The target is a carrier domain-containing protein from Bacillota: MNNLDFEEFKKAISDYVGVDTEEINENTDVYDDLYLDSLGLFGLGSEITDIFGLTVPLSLVASISKVGEIFDLLNEKGIPAED

The starting binder is a nanobody of 123 residues: EVQLVESGGGLVQPGRSLTLSCAASGFSIENSVSGWYRQAPGKQRELVAAIVRSRTPYADSVKGRFTISRDNAKNSIYLQMNSLRPEDTALYYCAILDRYKGPDGKNVLERYWGQGTQVTVSS

Here is the predicted structure of the unmutated complex.
Amino acid sequence: MNNLDFEEFKKAISDYVGVDTEEINENTDVYDDLYLDSLGLFGLGSEITDIFGLTVPLSLVASISKVGEIFDLLNEKGIPAED
Amino acid sequence: EVQLVESGGGLVQPGRSLTLSCAASGFSIENSVSGWYRQAPGKQRELVAAIVRSRTPYADSVKGRFTISRDNAKNSIYLQMNSLRPEDTALYYCAILDRYKGPDGKNVLERYWGQGTQVTVSS
């Protein structure tokens, strides 16, 4: 179990995609609301790993799309990314 | 003008290898997110491999057989396809997601697609 801060997580997404943090919440859909595709989600995931030092298997992310689901997955199952 | 030009497709026998190339012009791929998609007739397009920095995820169906790479000096990405199978038959597209600062200082994500190169694996 990790200890990520949701407001910091939202800011990382906000900075990556270029939308205000006020437009992002736990129910925001990365595909429908932030207009990402598979390649875009990989790019965001890589940026999140660079910032927070955590990664999850891509297979666990493939079936989810909400910002809150991704945040919870990282907190519950995120492992340290290799240095 | 931005262009992505794929090459290296063709007809090969099962078990053989091909190397696909995608040369980008009009922008630098160094900090981009790059990948290869494929689409077989009647199927949805799927991401096969991607690369950003040192991270290179693969679809389960190609893990261990395909390798994506990037050459920043040539502004190109490659897909080495080994141990090809008939189910790898598809139109292969390179795609590159460029991220840059817009006039308001916010990031802009811009997606570019190649025209595709055909790979056919058949006896």

The site pairs a hydrophobic patch, target Leu39 and Phe42, with acidic residues including Asp20, Asp37, Glu47 and Asp50. Binder Val33, Tyr37, Leu47, Ala50 and Val52 cover the patch, and Tyr37 hydrogen-bonds to target Asp37 and the Leu39 backbone. The binder's CDR2 loop reaches target Asp50, while CDR3 lies along Asp15 to Asp20. Numbering is sequential along each chain, not by an antibody scheme. All structures and outcomes here are computed, and none is measured.

## Variant 1: Pro57Met/Lys106Arg

Binder Pro57 rests on target Phe42 and Leu58, while Lys106 touches Gly18 and forms a salt bridge with Asp20. Pro57Met/Lys106Arg enhances predicted binding and becomes the working design. Met57 contacts Phe42 and Arg106 keeps the bridge. Flexible methionine may suit the aromatic ring better, but no new contact explains the gain.

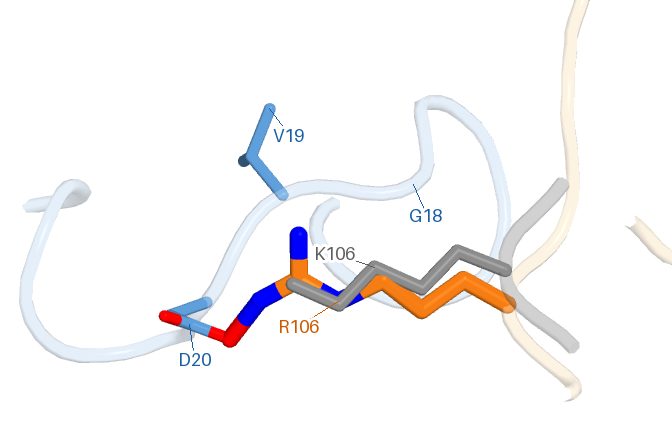
Lys106Arg beside target Gly18, Val19 and Asp20, with the old side chain gray, the new one orange and target residues blue. The close-ups each come from a single predicted structure, whose polar contacts are dashed; the text follows the consensus of the predictions, so the two can differ.

## Variant 2: Ser34Tyr/Gly35Leu

In CDR1, Ser34 and Gly35 only graze target Leu39. Ser34Tyr/Gly35Leu is predicted to make a far poorer binder and is dropped. No reliable bound arrangement emerges, possibly because there is no room for this much bulk beside Leu39.

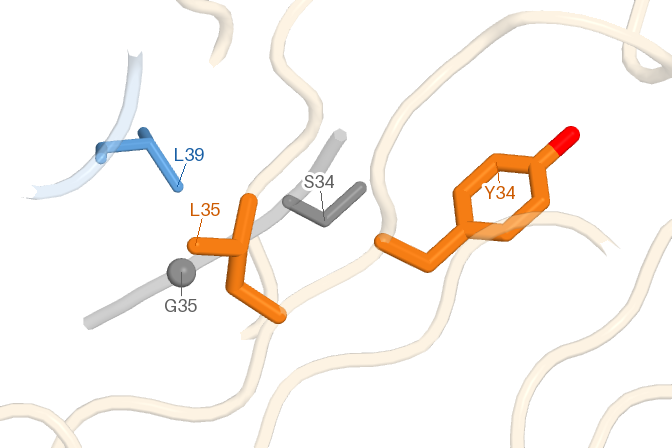
Ser34Tyr/Gly35Leu beside target Leu39.

## Variant 3: Arg53Lys/Thr56Met

In CDR2, Arg53 hydrogen-bonds to target Ser46 and pairs with Asp50, while Thr56 brushes Phe42. Introducing Arg53Lys/Thr56Met gives tighter modelled binding, and both substitutions are carried forward. Lys53 keeps the salt bridge without the hydrogen bond, and Met56 remains peripheral. These contacts do not account for the improvement.

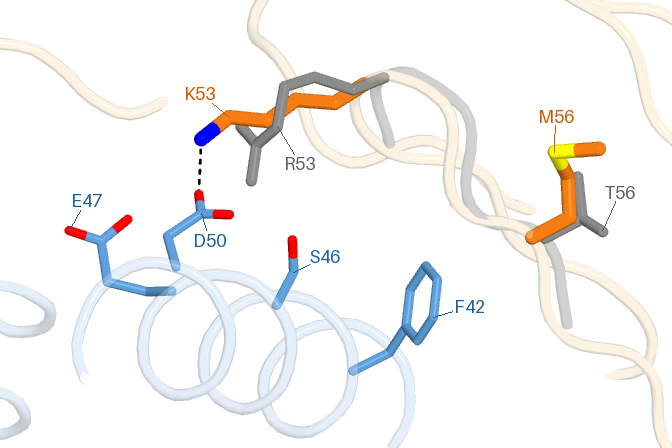
Arg53Lys/Thr56Met with target Phe42, Ser46, Glu47 and Asp50.

## Variant 4: Arg99Gly/Leu109Ile

In CDR3, Arg99 lies against target Tyr16 and pairs with Glu47, while Leu109 covers Tyr16 and Val17. The Arg99Gly/Leu109Ile variant is predicted to be neither stronger nor weaker than the working design, which stays. Gly99 makes no lasting contact, and Ile109 keeps only Tyr16. Binder Lys53 picks up Glu47, which may compensate.

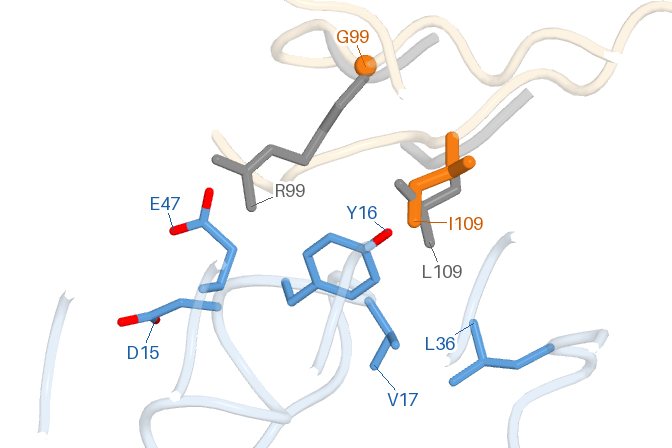
Arg99Gly/Leu109Ile near target Tyr16, Val17 and Glu47.

## Variant 5: Asn107Val/Leu109Met

Binder Asn107 hydrogen-bonds to the backbone of target Asp15, beside Leu109 on Tyr16 and Val17. Asn107Val/Leu109Met registers essentially no change in computed binding and is not kept. Val107 settles on Val17 and Gly18, Met109 makes only glancing contact, and the bridges to target Glu47 and Asp20 lapse from CDR3. New bonds from binder Arg99 to the target backbone, and from Lys53 to Glu47, may balance the losses.

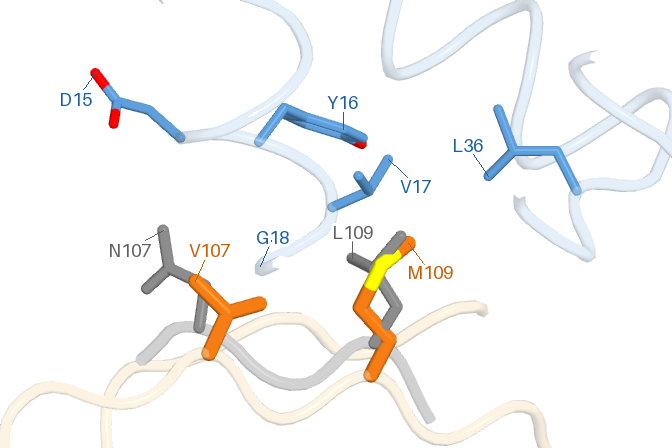
Asn107Val/Leu109Met along target Asp15 to Gly18, with Leu36.

## Variant 6: Met57Gln/Arg111Ile

In the working design, Met57 touches both target Phe42 and Leu58, and Arg111 lies against Asp37 in a salt bridge. Met57Gln/Arg111Ile is about level in predicted binding and is set aside. Gln57 holds both contacts, whereas Ile111 loses the bridge, suggesting that this charge pair contributes little.

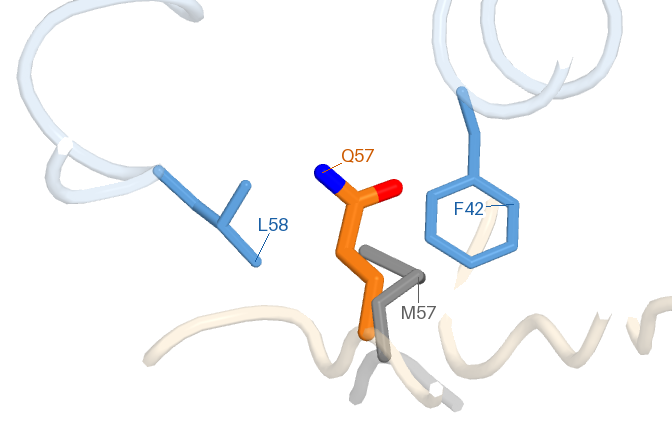
Met57Gln with target Phe42 and Leu58.

## Variant 7: Met56Thr/Met57Glu

Binder Met56 skims target Phe42, while Met57 leans on Phe42 and Leu58. Predicted binding is essentially unaffected by Met56Thr/Met57Glu, so both methionines stay. Thr56 is equally marginal, and Glu57 reaches both target residues. Its methylene groups may supply enough packing despite the charged tip.

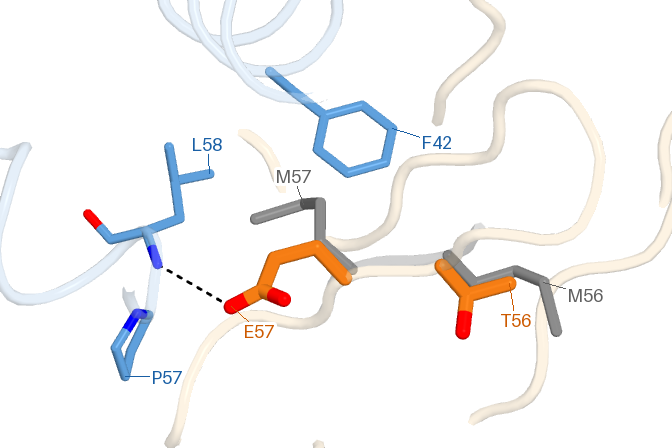
Met56Thr/Met57Glu with the target's Phe42, Pro57 and Leu58.

## Variant 8: Met56Thr/Arg111Lys

Binder Met56 sits at the fringe of target Phe42, and Arg111 pairs with Asp37. Met56Thr/Arg111Lys is expected to leave binding much as it was and is not adopted. Lys111 retains the bridge with less packing, and Thr56 still grazes Phe42. Neither of the replaced side chains appears essential.

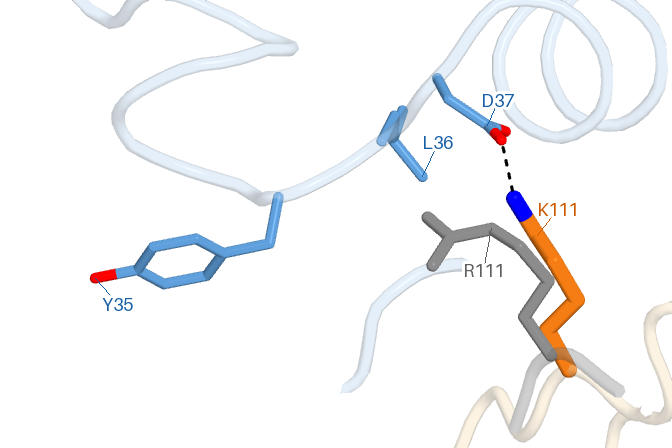
Arg111Lys beside target Tyr35, Leu36 and Asp37.

## Variant 9: Gly35Gln/Arg111Asn

Binder Gly35 just reaches target Leu39, while Arg111 bridges to Asp37. With Gly35Gln/Arg111Asn, modelled binding is far looser, and the variant is dropped. Gln35 presses on Leu39 and Asn111 hydrogen-bonds to Asp37, but binder Tyr37 loses both hydrogen bonds and Leu47 leaves target Ser38. Since the bridge was dispensable in variant 6, crowding by Gln35 is the likelier cause.

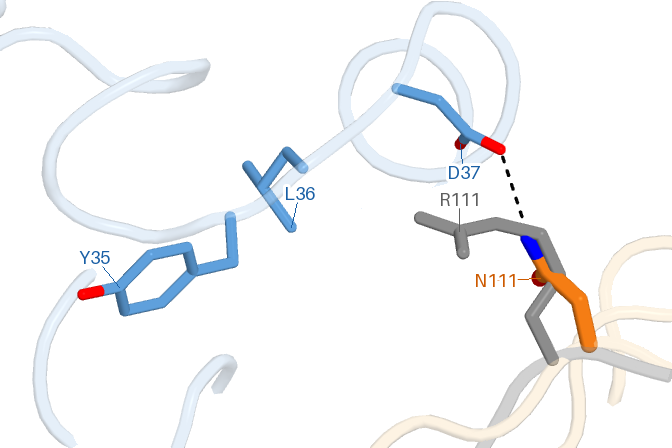
Arg111Asn beside target Tyr35, Leu36 and Asp37.

## Variant 10: Ala50Val/Leu97Tyr

Binder Ala50 contacts target Phe42, and Leu97 lightly touches Tyr16, Leu39 and Gly40. The Ala50Val/Leu97Tyr variant is predicted to be much the weaker binder and is discarded. Val50 adds contact with Leu39, while Tyr97 hydrogen-bonds to Asp37 and lies against Leu39 and Gly40. The added contacts do not explain the loss, though the extra bulk may strain a close fit.

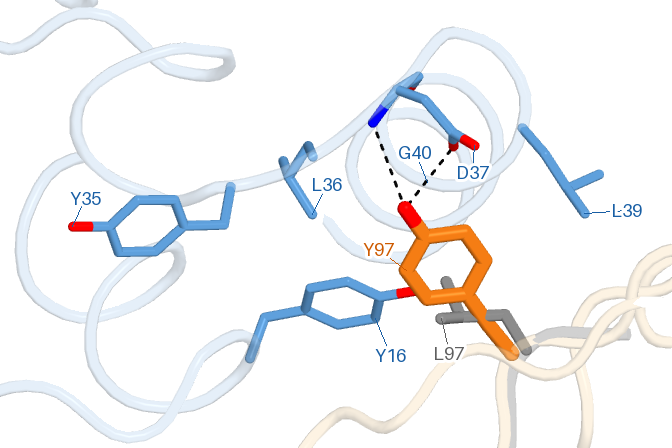
Leu97Tyr among target Tyr16, Asp37, Leu39 and Gly40.

## Variant 11: Ala95Trp/Leu109Phe

Binder Ala95 scarcely meets target Leu39, and Leu109 rests on Tyr16 and Val17. The computed effect of Ala95Trp/Leu109Phe is strongly unfavorable, so the working design stands. Trp95 now contacts Leu39 and Phe109 extends to target Leu36, but binder Tyr37 again loses its hydrogen bonds. As in variant 9, bulk beside Leu39 may displace the framework contact.

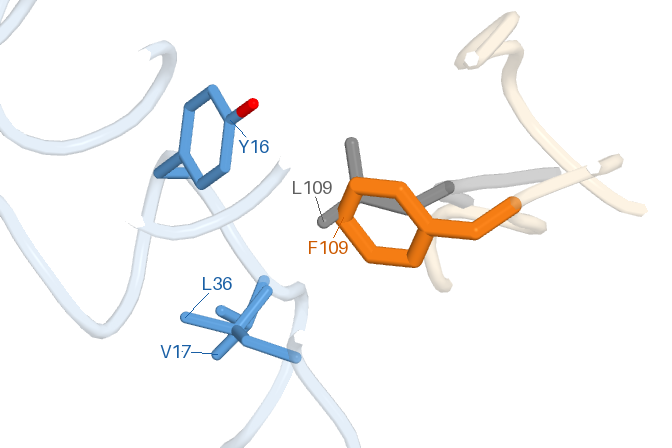
Leu109Phe with target Tyr16, Val17 and Leu36.

## Variant 12: Lys53Arg/Arg111Lys

Binder Lys53 and Arg111 pair with target Asp50 and Asp37, respectively. Lys53Arg/Arg111Lys brings no appreciable predicted change and is not kept. Both bridges survive, and Arg53 regains its hydrogen bond to target Ser46. Either basic residue seems adequate opposite Asp50.

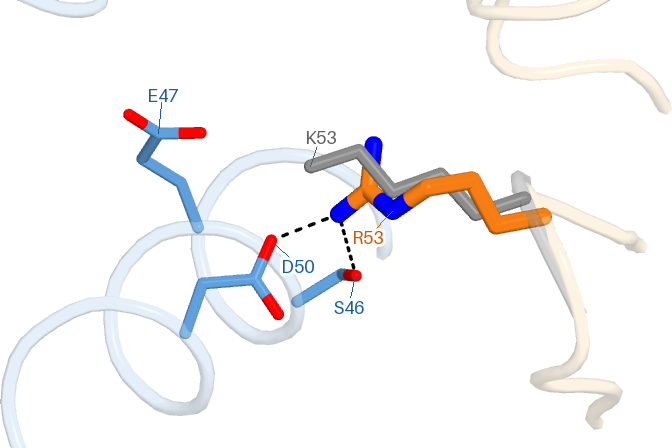
Lys53Arg with target Ser46, Glu47 and Asp50.

## Variant 13: Lys53Arg/Leu109Phe

Binder Lys53 bridges to target Asp50, and Leu109 covers Tyr16 and Val17. Predicted binding is diminished by Lys53Arg/Leu109Phe, which is dropped. Arg53 bonds to Ser46 and Asp50, and Phe109 keeps leucine's partners. Because Arg53 was tolerated in variant 12, suspicion falls on the rigid phenyl ring, although the contacts reveal no defect.

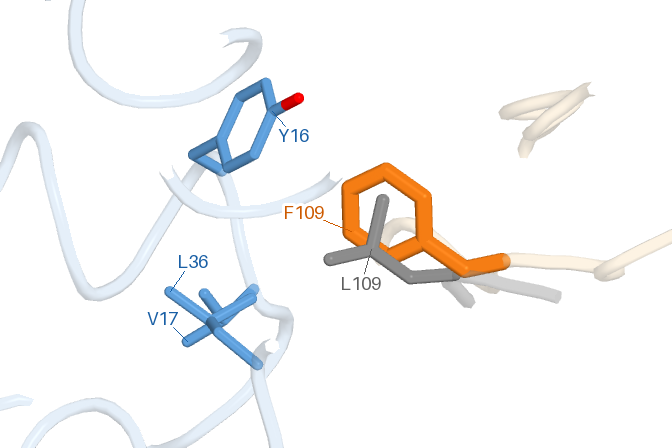
Leu109Phe beside target Tyr16, Val17 and Leu36.

## Variant 14: Ser32Ala/Arg111Glu

Binder Ser32 has no persistent target contact, while Arg111 pairs with target Asp37. Ser32Ala/Arg111Glu is predicted to make a better binder and becomes the working design. Ala32 also stays out of contact, and Glu111 puts a negative charge near Asp37, which would ordinarily repel. The contacts leave this gain unexplained, and neither substitution can be credited alone.

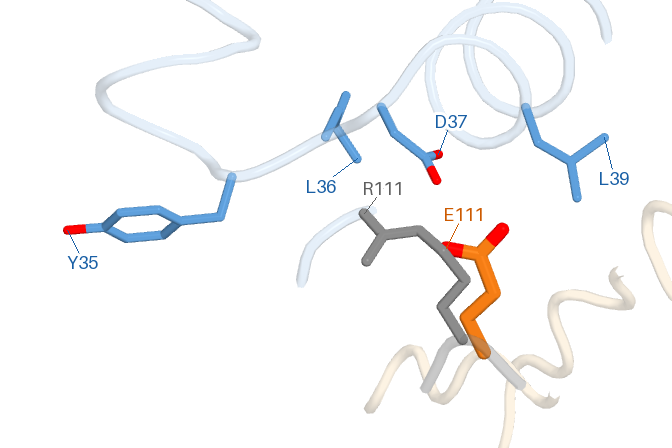
Arg111Glu near target Tyr35, Leu36, Asp37 and Leu39.

## Variant 15: Val33Leu/Leu109Val

Binder Val33 nestles among target Leu39, Phe42 and Gly43, while Leu109 lies on Tyr16 and Val17. Introducing Val33Leu/Leu109Val gives much looser predicted binding, and neither is retained. Leu33 keeps the same partners, Val109 hardly reaches Tyr16, and binder Arg55 and Arg99 lose their bridges to target Asp83 and Glu47. Overfilling at 33, underfilling at 109, or both could be responsible.

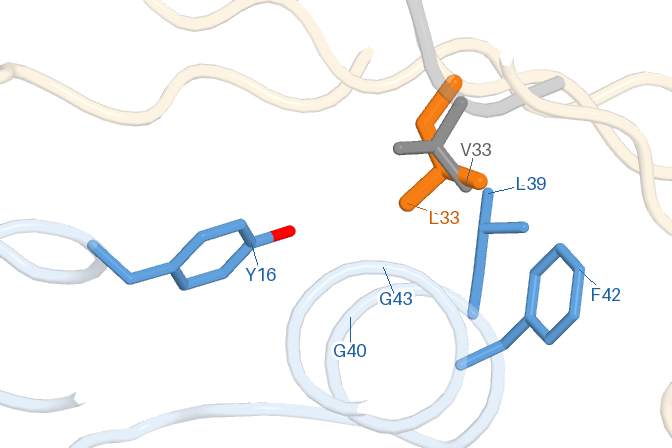
Val33Leu among target Leu39, Phe42 and Gly43.

## Variant 16: Gly35Arg/Arg99Leu

Binder Gly35 borders target Leu39, and Arg99 engages Tyr16 and Glu47. The Gly35Arg/Arg99Leu variant is modelled as a far weaker binder and is dropped. Its placement on the target is too uncertain to assign contacts. Removing Arg99 was tolerated in variant 4, so the likelier problem is once more a side chain at binder position 35.

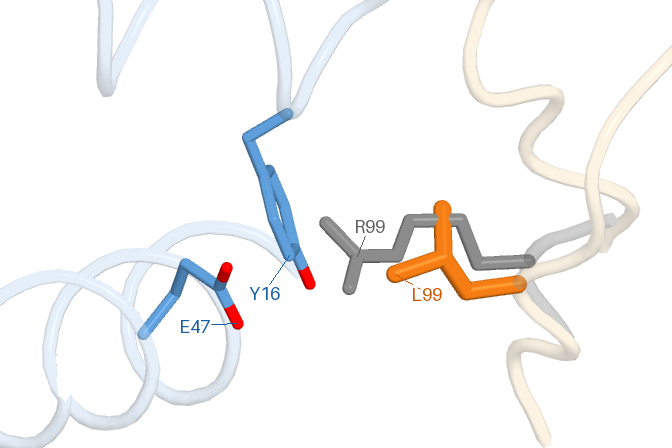
Arg99Leu near target Tyr16 and Glu47, with the variant laid onto the working design's pose.

## Variant 17: Lys53Leu/Asn107Ser

Binder Lys53 pairs with target Asp50, and Asn107 bonds to the Asp15 backbone. Lys53Leu/Asn107Ser is highly unfavorable for computed binding and is not adopted. Ser107 preserves the backbone bond, but Leu53 makes no stable contact and binder Arg55 loses target Asp83. Loss of the positive charge at 53 is the more plausible cause.

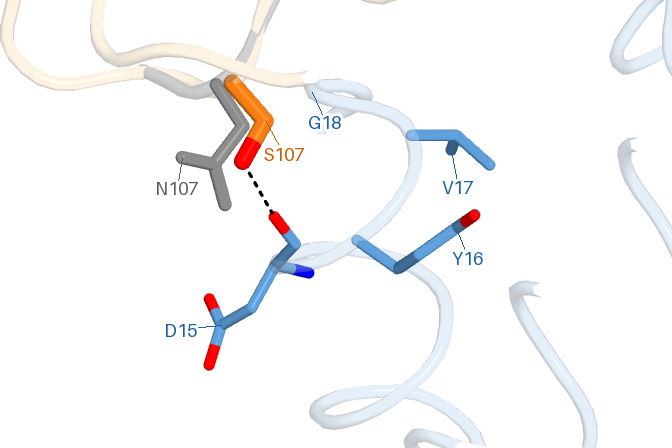
Asn107Ser along target Asp15, Tyr16, Val17 and Gly18.

## The resulting design

The best design carries Ser32Ala/Arg53Lys/Thr56Met/Pro57Met/Lys106Arg/Arg111Glu. It is predicted to bind far better than the start, through a confidently modelled interface.

Its sequence is: EVQLVESGGGLVQPGRSLTLSCAASGFSIENAVSGWYRQAPGKQRELVAAIVKSRMMYADSVKGRFTISRDNAKNSIYLQMNSLRPEDTALYYCAILDRYKGPDGRNVLEEYWGQGTQVTVSS

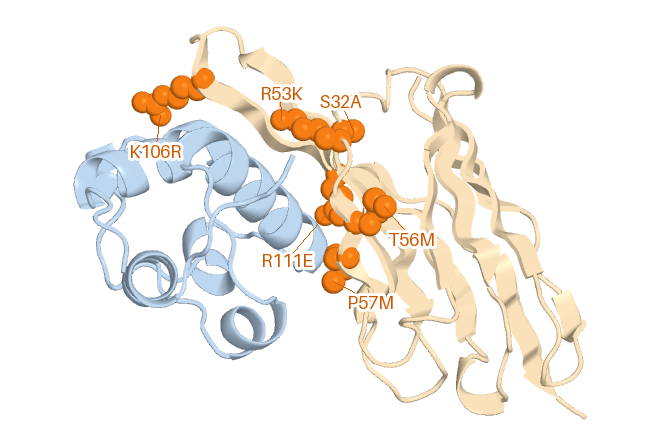
The whole final complex, with the target pale blue, the binder pale orange and side chains that differ from the start as orange spheres.

The predictions favor a close, uncrowded fit over target Leu39 and Phe42. Binder Val33, Leu47, Ala50 and Val52 supply modest hydrophobic side chains, and Tyr37 adds hydrogen bonds to target Asp37 and the Leu39 backbone. Around this core, the favored designs have lysine or arginine at binder 53, together with Arg55, facing target Asp50, and a leucine-sized aliphatic residue at 109 near Tyr16. Binder positions 56, 57, 99, 107 and 111 appear more permissive, and 111 needs no positive charge.

Because substitutions come in pairs, individual blame remains an inference. The predictions nevertheless favor keeping glycine at binder 35 and the positive charge at 53, and avoiding extra bulk at 33, 34, 50, 95 and 97, as well as phenylalanine or valine at 109. Every variant that enlarges a binder residue bordering target Leu39 is predicted to bind far more weakly, even when it gains contacts.